# A nanobody against XisI, mutation by mutation

The target is the XisI protein from the Terrabacteria group: MVRIEEVKTEQYRQYVIDLVKRYVGYKPRYGEVELEAVMDHEHGHYEVITIGWENDERVHGCLLHIDLKDNKLWIQHDGTDAGIANLLVEMGVPKEDIVLGFQPLYKRPYTGFAVN

The starting design is a 126-residue nanobody: DVQLVESGGGLVQAGGSLRVSCAASGRPSSLITMGWFRQAPGKEREFVAAINLFLDKPYYADSVKGRFTISRDSAKNTVYLQMNSLKPEDTAVYYCAASSRSLADLRTAASAYKYWGQGTQVTVSS

Structure prediction before any mutation:
Amino acid sequence: MVRIEEVKTEQYRQYVIDLVKRYVGYKPRYGEVELEAVMDHEHGHYEVITIGWENDERVHGCLLHIDLKDNKLWIQHDGTDAGIANLLVEMGVPKEDIVLGFQPLYKRPYTGFAVN
Amino acid sequence: DVQLVESGGGLVQAGGSLRVSCAASGRPSSLITMGWFRQAPGKEREFVAAINLFLDKPYYADSVKGRFTISRDSAKNTVYLQMNSLKPEDTAVYYCAASSRSLADLRTAASAYKYWGQGTQVTVSS
Repeated sequence: MVRIEEVKTEQYRQYVIDLVKRYVGYKPRYGEVELEAVMDHEHGHYEVITIGWENDERVHGCLLHIDLKDNKLWIQHDGTDAGIANLLVEMGVPKEDIVLGFQPLYKRPYTGFAVN
Repeated sequence: DVQLVESGGGLVQAGGSLRVSCAASGRPSSLITMGWFRQAPGKEREFVAAINLFLDKPYYADSVKGRFTISRDSAKNTVYLQMNSLKPEDTAVYYCAASSRSLADLRTAASAYKYWGQGTQVTVSS
């Protein structure tokens, strides 16, 4: 039983890694802005960071941040138009294994995703 | 800021094949979901097929599975619907639709799509 959850957790890790790699391959059309992957496989932290310049203004921010935590995928930040939660569902992650971590706890029961 | 133009419709005999196309312009790189709906006279617009362009993953209505294939040409920002083994009940106006979002289970709902083409007529004679 624990072994089955470990297999699912590794599957979810691979889905997140694939998603992050797909986003890093995507280049913004304008400006001198890049996308950079930050992956901590040991602790389950996965981010895509925007880095660059808009004229003389420094651009540095988080495009997306997903944690693999307690055998679930926690979306801590979603700056994409596509909608990371729905992309994960379409990849094969059940809604009960996705937490919208950017929502306060009292709103989560109404999202259709896991509360925790 | 996205325009969709369908082409390739026409008249075909039952059992035949036809390929319809949808060309996207404007800001086509912003699109995540593209799909096809159809509307027969006196009927509601119904889902036919969709493709998640980010995942390159197709989805089909049960009524067309095994007969229709949705595909894309990213170089031309074009989505295709190959329709084989056509039946008279496939006669409809076929509409291309698109969204900048991943729709998941909402992919079958016409209201989930922001951009629409003008439609192309497909007629299957018995």

The site centers on two helical stretches of XisI, one bearing Arg22 and Tyr23, the other Asn86, Leu87, Val89, Glu90 and Met91. Loops add Tyr26, Arg29, Asp81, Ala82 and Lys95. The nanobody approaches mainly with its CDR2 and CDR3 loops, and is numbered sequentially along its chain.

Every structure and outcome here is computed, and none comes from an assay. Each trial mutates the running best, initially the starting design.

## The binding loops and the helical face

Does the I32P, F54L, S100N, R101W variant bind less well than the running best? Yes, far less well by prediction, with no reliable pose. In the starting nanobody, Phe54 lies against the target's Arg22, Tyr23 and Leu87, Ile32 touches Ala82, Arg101 hydrogen-bonds to the Asp81 backbone, and Ser100 is peripheral. Losing the ring or putting proline in CDR1 could each hurt.

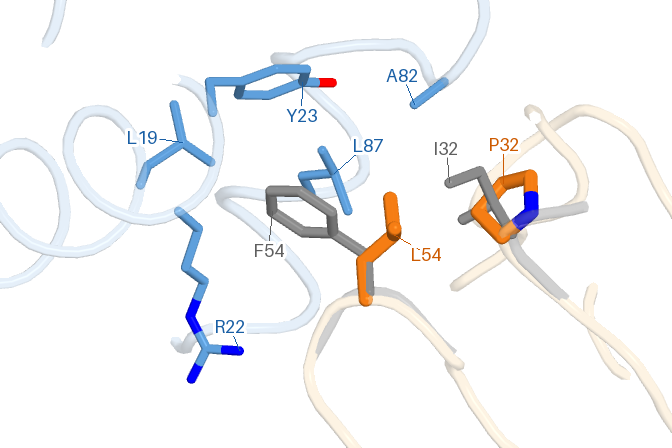
F54L and I32P overlaid on the earlier pose near target Tyr23 and Ala82, with old side chains gray, new ones orange and target residues blue. In every panel, a dashed line is a polar contact in that particular model; the text follows the consensus of the predictions, so the two can differ.

How does predicted affinity change with N52S, F54L, S99G and A104L? It falls steeply, and the placement becomes uncertain. The binder's Asn52 hydrogen-bonds to the target's Glu90, which a shorter serine may not reach. Leucine may also crowd the spot where Ala104 meets target Asn86 and Val89. Ser99 has no lasting contact to lose.

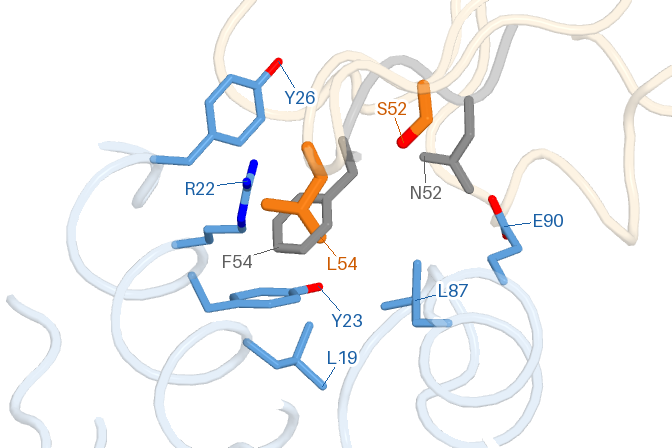
F54L and N52S beside target Arg22, Tyr23 and Glu90.

Do Y59N and L103Y make a better or a worse binder? A much worse one, the model predicts, without a clear pose. Binder residues Tyr59 and Leu103 both hydrogen-bond to target Glu90, the latter through its backbone. Asparagine probably lacks tyrosine's reach, and a ring at 103 could disturb the loop.

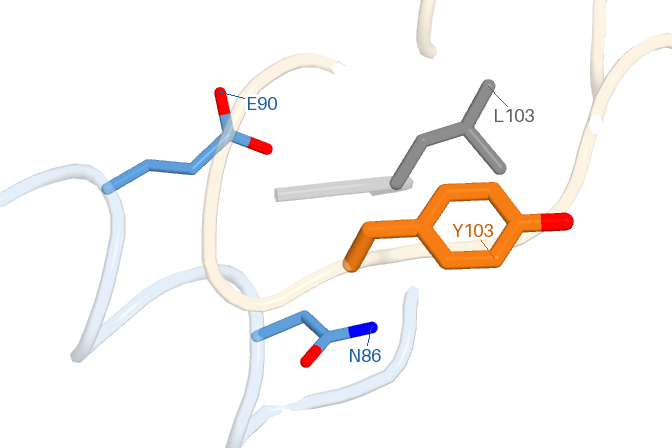
L103Y overlaid on the earlier pose near target Asn86 and Glu90.

Is it true that K57I and A104V would impair recognition? No, predicted recognition improves, and this becomes the running best. The binder's Val104 rests against the target's Asn86, Val89 and Glu90, while Ile57 only grazes Glu90. Hydrogen bonds to that glutamate from Lys57 and the backbones of 103 and 104 disappear. Added nonpolar contact may compensate, though neither mutation can be credited alone.

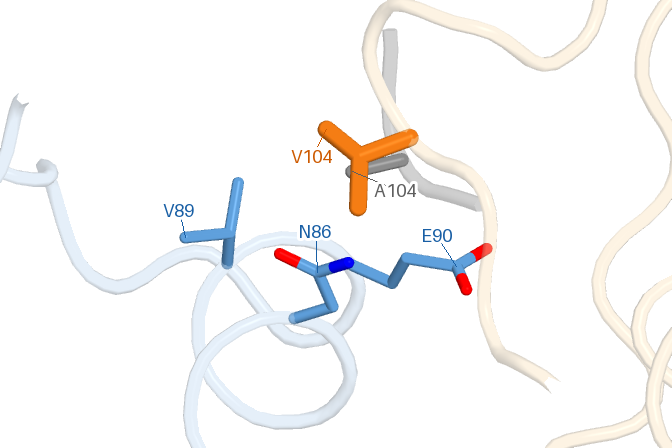
A104V beside target Asn86, Val89 and Glu90.

## Around the target's Glu90

Would N52R with F54L weaken binding? Yes, greatly in the prediction, which offers no dependable complex. Arginine could in principle pair with target Glu90, but may be too long for the space Asn52 occupies. Leucine again replaces the binder's Phe54 ring, which in the running best also reaches target Leu19.

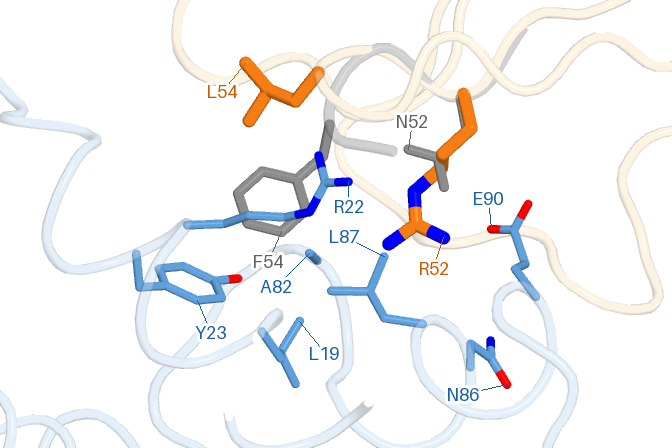
F54L and N52R overlaid on the earlier pose near target Leu19, Tyr23 and Glu90.

What happens to predicted affinity with N52V and S102T? It drops sharply, leaving the pose unresolved. Valine cannot supply Asn52's hydrogen bond to target Glu90. The binder's Ser102 fits against target Asn86 and Leu87, bonding to Glu90 and, through its backbone, to Ala82 and Asn86. Threonine keeps the hydroxyl, but its extra methyl may not fit.

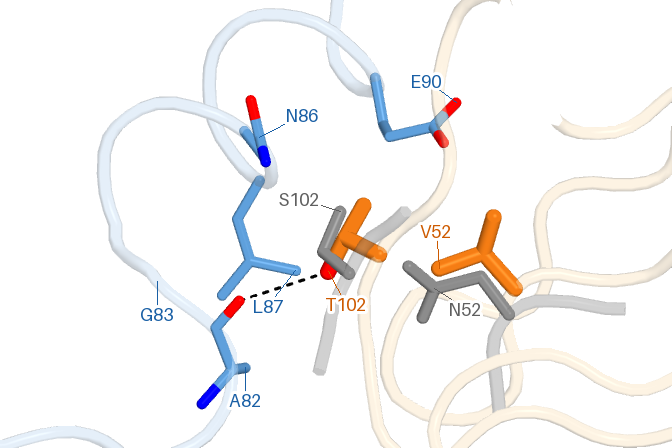
S102T and N52V beside target Ala82, Asn86, Leu87 and Glu90.

Is the binder better or worse with F54I, V104G, D105L and L106F? Far worse by prediction, with no settled placement. The binder gives up its ring at 54, its side chain at 104 and the salt bridge from Asp105 to target Lys95, which leucine cannot make. Leu106 has no steady contact beforehand. The individual costs cannot be separated.

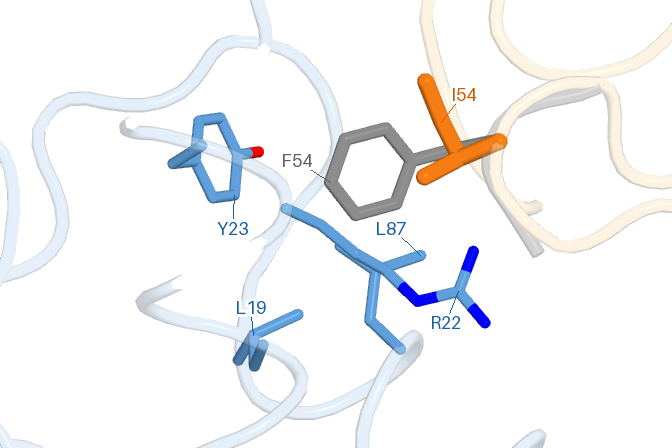
F54I overlaid on the earlier pose near target Leu19, Arg22, Tyr23 and Leu87.

True or false: would Y59R, V104I and R107G impair recognition? True, severely in the model, and no trustworthy pose emerges. The binder's Tyr59 hydrogen bond and Arg107 salt bridge both go to target Glu90, so two of its partners change at once. Arginine at 59 may not reproduce the hydroxyl's geometry, and isoleucine adds bulk beside target Val89.

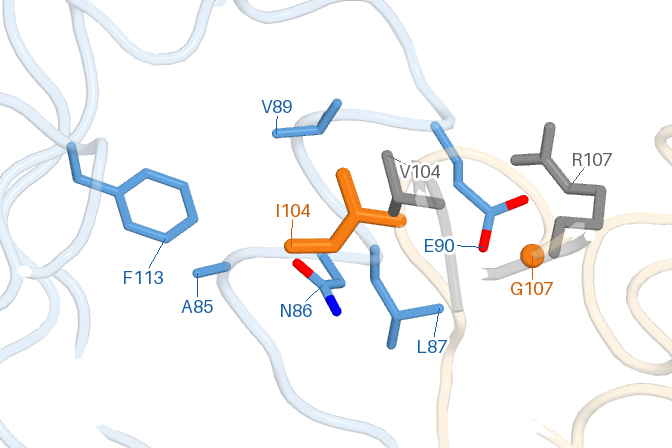
V104I and R107G overlaid on the earlier pose near target Asn86, Val89 and Glu90.

## CDR3 and the neighboring CDR2 side chains

Does the S100T, A109E variant bind less well? No, it is predicted to bind better and becomes the running best. The binder's Thr100 just brushes target Asp81 and Ala82, as serine does, and position 109 makes no persistent contact in either form. The contacts do not explain the gain.

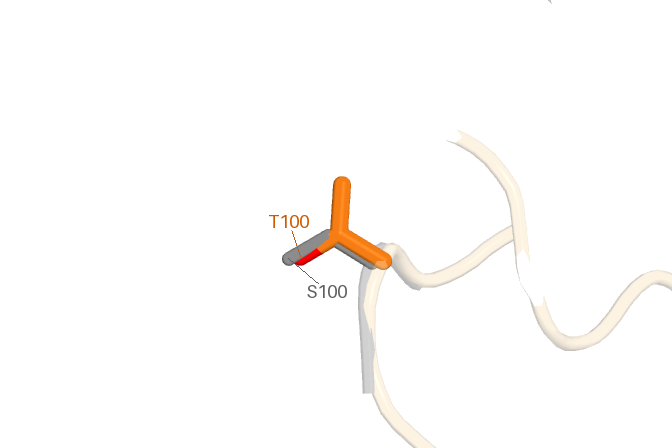
S100T, with no target residue close enough to be drawn.

Where do L55Q, S102Q and D105E take predicted affinity? A long way down, with no convincing pose. The binder's Leu55 sits against target Arg22, Leu87 and Met91, a largely greasy patch that probably suits glutamine poorly. Glutamine also looks large for Ser102's niche. Glu105 keeps the charge that pairs with target Lys95 but extends it.

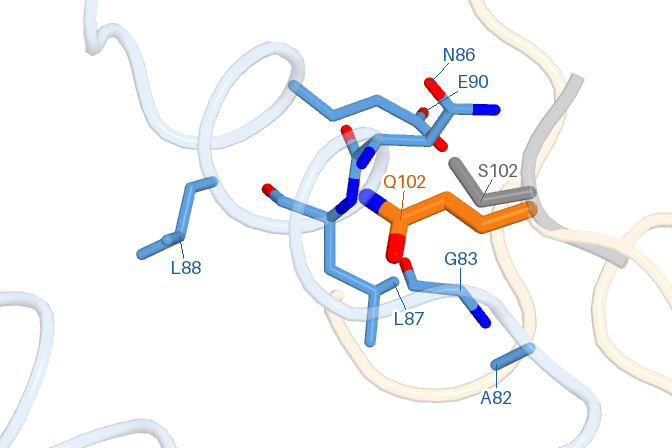
S102Q overlaid on the earlier pose near target Asn86, Leu87 and Glu90.

Would N52A, F54M and L55F leave a better or a worse binder? A much worse one in the calculation, its placement unclear. Alanine cannot make Asn52's hydrogen bond to target Glu90. Binder positions 54 and 55 stay hydrophobic but change shape, hinting that greasiness alone may be insufficient around target Leu87.

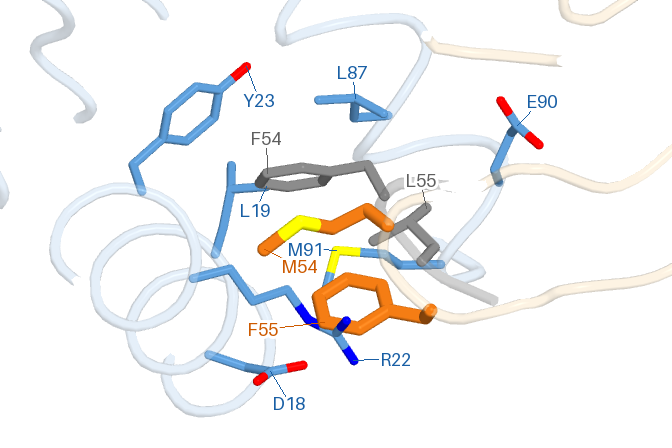
F54M and L55F overlaid on the earlier pose near target Tyr23, Leu87 and Met91.

Is recognition impaired by I32L, F54V, L55G and S102T? Yes, predicted recognition suffers heavily, and no firm pose remains. Valine and glycine remove much of the binder surface covering target Arg22 and Leu87. The other mutations are subtler, but both reshape binder residues that contact target Ala82.

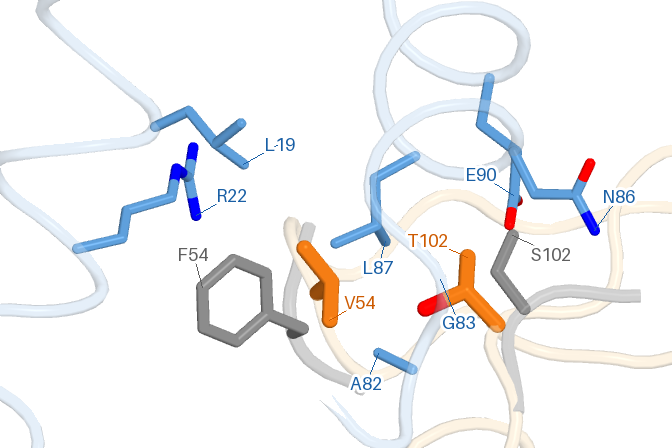
F54V and S102T overlaid on the earlier pose near target Arg22, Ala82 and Leu87.

Do L55N and D105H weaken binding? Yes, markedly in the model, which cannot place the binder reliably. Asparagine is close to leucine in size but polar, a likely mismatch for target Leu87 and Met91. Histidine lacks the negative charge that Asp105 offers target Lys95.

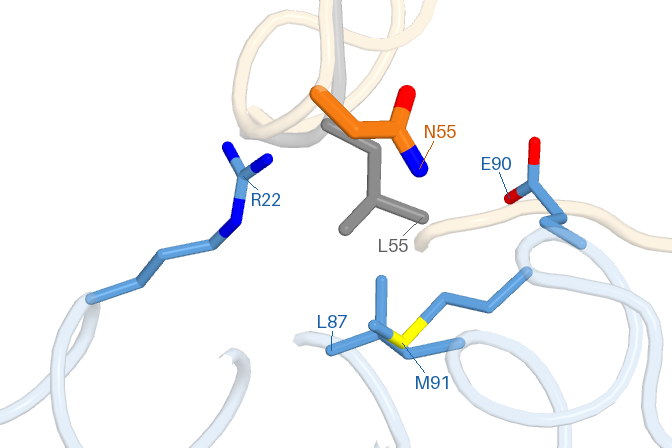
L55N overlaid on the earlier pose near target Arg22, Leu87 and Met91.

How does predicted affinity respond to L55Y, I57V, S102P and R107K? It plunges, and the pose is in doubt. Proline has neither the hydroxyl nor the backbone NH of the binder's Ser102, and tyrosine may overfill Leu55's space by target Met91. The changes at 57 and 107, both near target Glu90, are chemically milder.

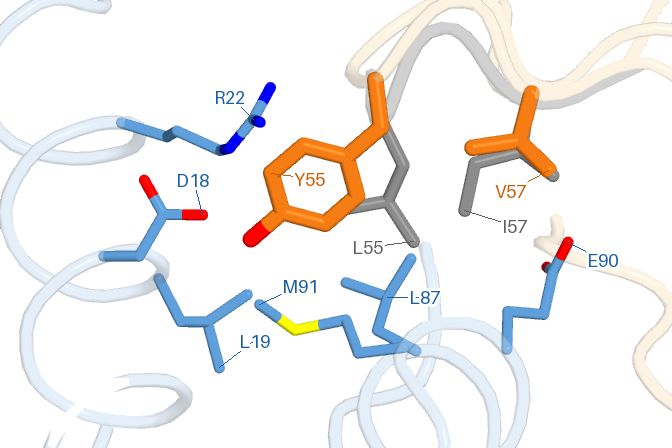
L55Y and I57V overlaid on the earlier pose near target Arg22, Glu90 and Met91.

Better or worse with F54Y, S102D, L103T and D105N? Far worse by prediction, again without a credible pose. Aspartate at 102 would put a negative charge beside target Glu90, while Asn105 removes one facing target Lys95. Binder Leu103 has only glancing contact by now. Tyrosine preserves the ring at 54, but its own effect is hidden.

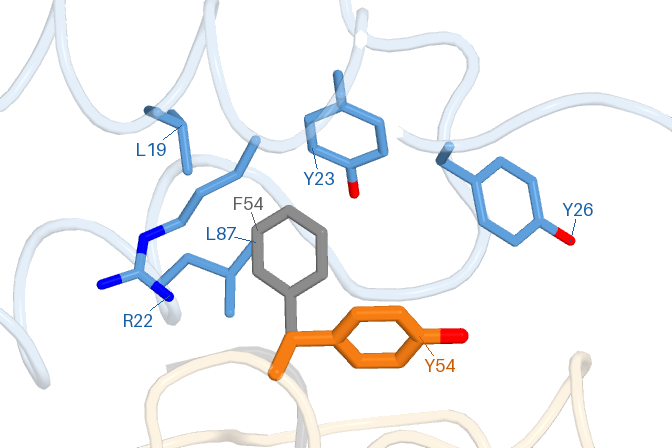
F54Y overlaid on the earlier pose near target Arg22, Tyr23 and Tyr26.

## The rim of the interface

Is it true that P58T, V104G and R107Y would impair recognition? No, modelled recognition improves, giving a new running best. Binder Gly104 only skims the helix that valine rests on, Tyr107 gives up the salt bridge to target Glu90, and position 58 stays out of steady contact.

Meanwhile, the binder's Ser102 gains hydrogen bonds to the backbones of target Asn86 and Leu87, and Tyr59 settles against Glu90. Perhaps the loops seat more closely. V104G also appears in an earlier, much weaker variant, so its value cannot be read apart from its companions.

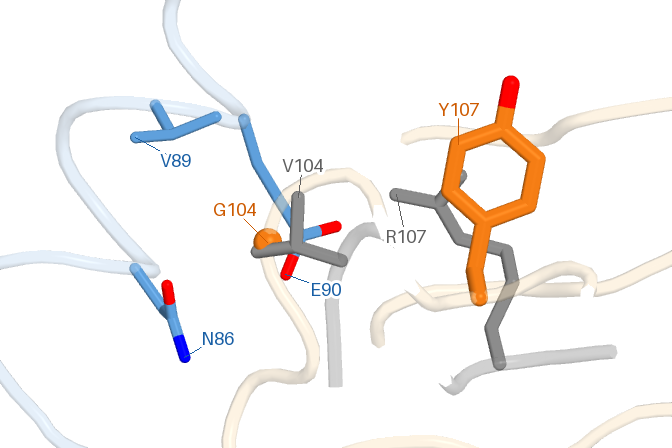
V104G and R107Y beside target Asn86, Val89 and Glu90.

Does the S29D, R101K, T108R, A112L variant bind less well? No, predicted binding improves, and all four are kept. Where the binder's Ser29 only grazes target Tyr26, Asp29 bonds to it through its backbone and forms a salt bridge with the target's Arg29.

Binder Lys101 restores the hydrogen bond to the target's Asp81 backbone that Arg101 has lost along the way, and Ile57 now rests on target Glu90. Positions 108 and 112 make no steady contact. The new polar links plausibly help, though none is tested alone.

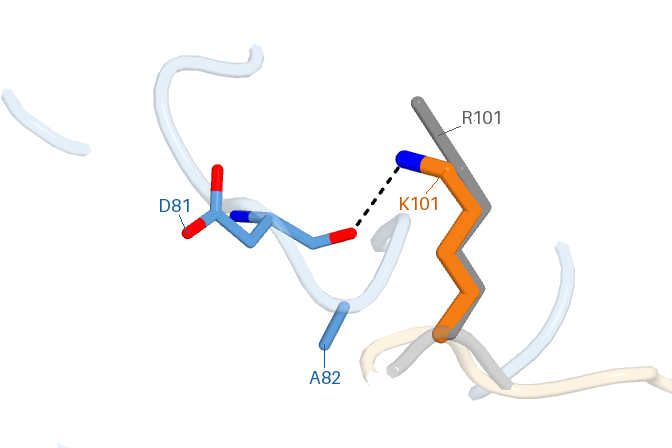
R101K beside target Asp81 and Ala82.

## What XisI asks of a binder

The overall best carries S29D, K57I, P58T, S100T, R101K, A104G, R107Y, T108R, A109E and A112L. It is predicted to bind far better than the start, with a confidently modelled interface.

Its sequence is: DVQLVESGGGLVQAGGSLRVSCAASGRPDSLITMGWFRQAPGKEREFVAAINLFLDITYYADSVKGRFTISRDSAKNTVYLQMNSLKPEDTAVYYCAASTKSLGDLYREASLYKYWGQGTQVTVSS

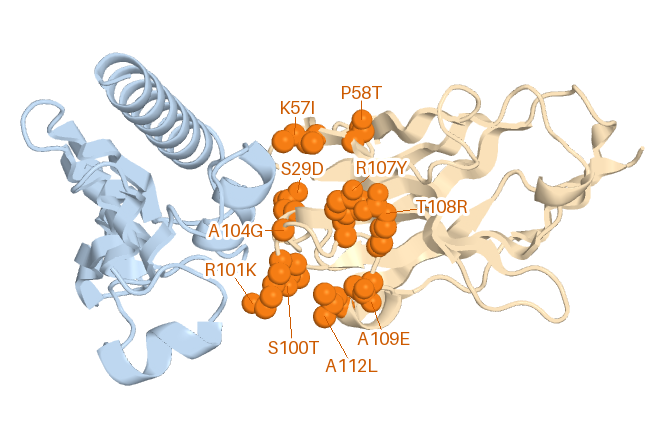
The final complex, with the target pale blue, the binder pale orange and side chains that differ from the start as orange spheres.

The predictions favor surrounding the target's Glu90 with hydrogen-bond donors: the binder's Asn52, Tyr59 and a small Ser102, which also bonds to the target backbone. They favor an aromatic Phe54 and aliphatic Leu55 over the patch formed by target Arg22, Tyr23, Leu87 and Met91, with binder Ile32 against target Ala82.

At the edges, they favor complementary polar groups, with binder Asp105 facing target Lys95, Asp29 facing Arg29, and Lys101 reaching the Asp81 backbone. Binder positions 57, 104 and 107 have room for change, and the salt bridge from 107 is dispensable.

Every variant that alters binder position 32, 52, 54, 55, 59, 102, 103 or 105 is predicted to be far worse. Those mutations always come in groups, so no single one is shown to be responsible. Still, the predictions argue against removing Glu90's neutral donors, enlarging Ser102, reshaping the hydrophobic pair or making it polar, and dropping the charge at 105.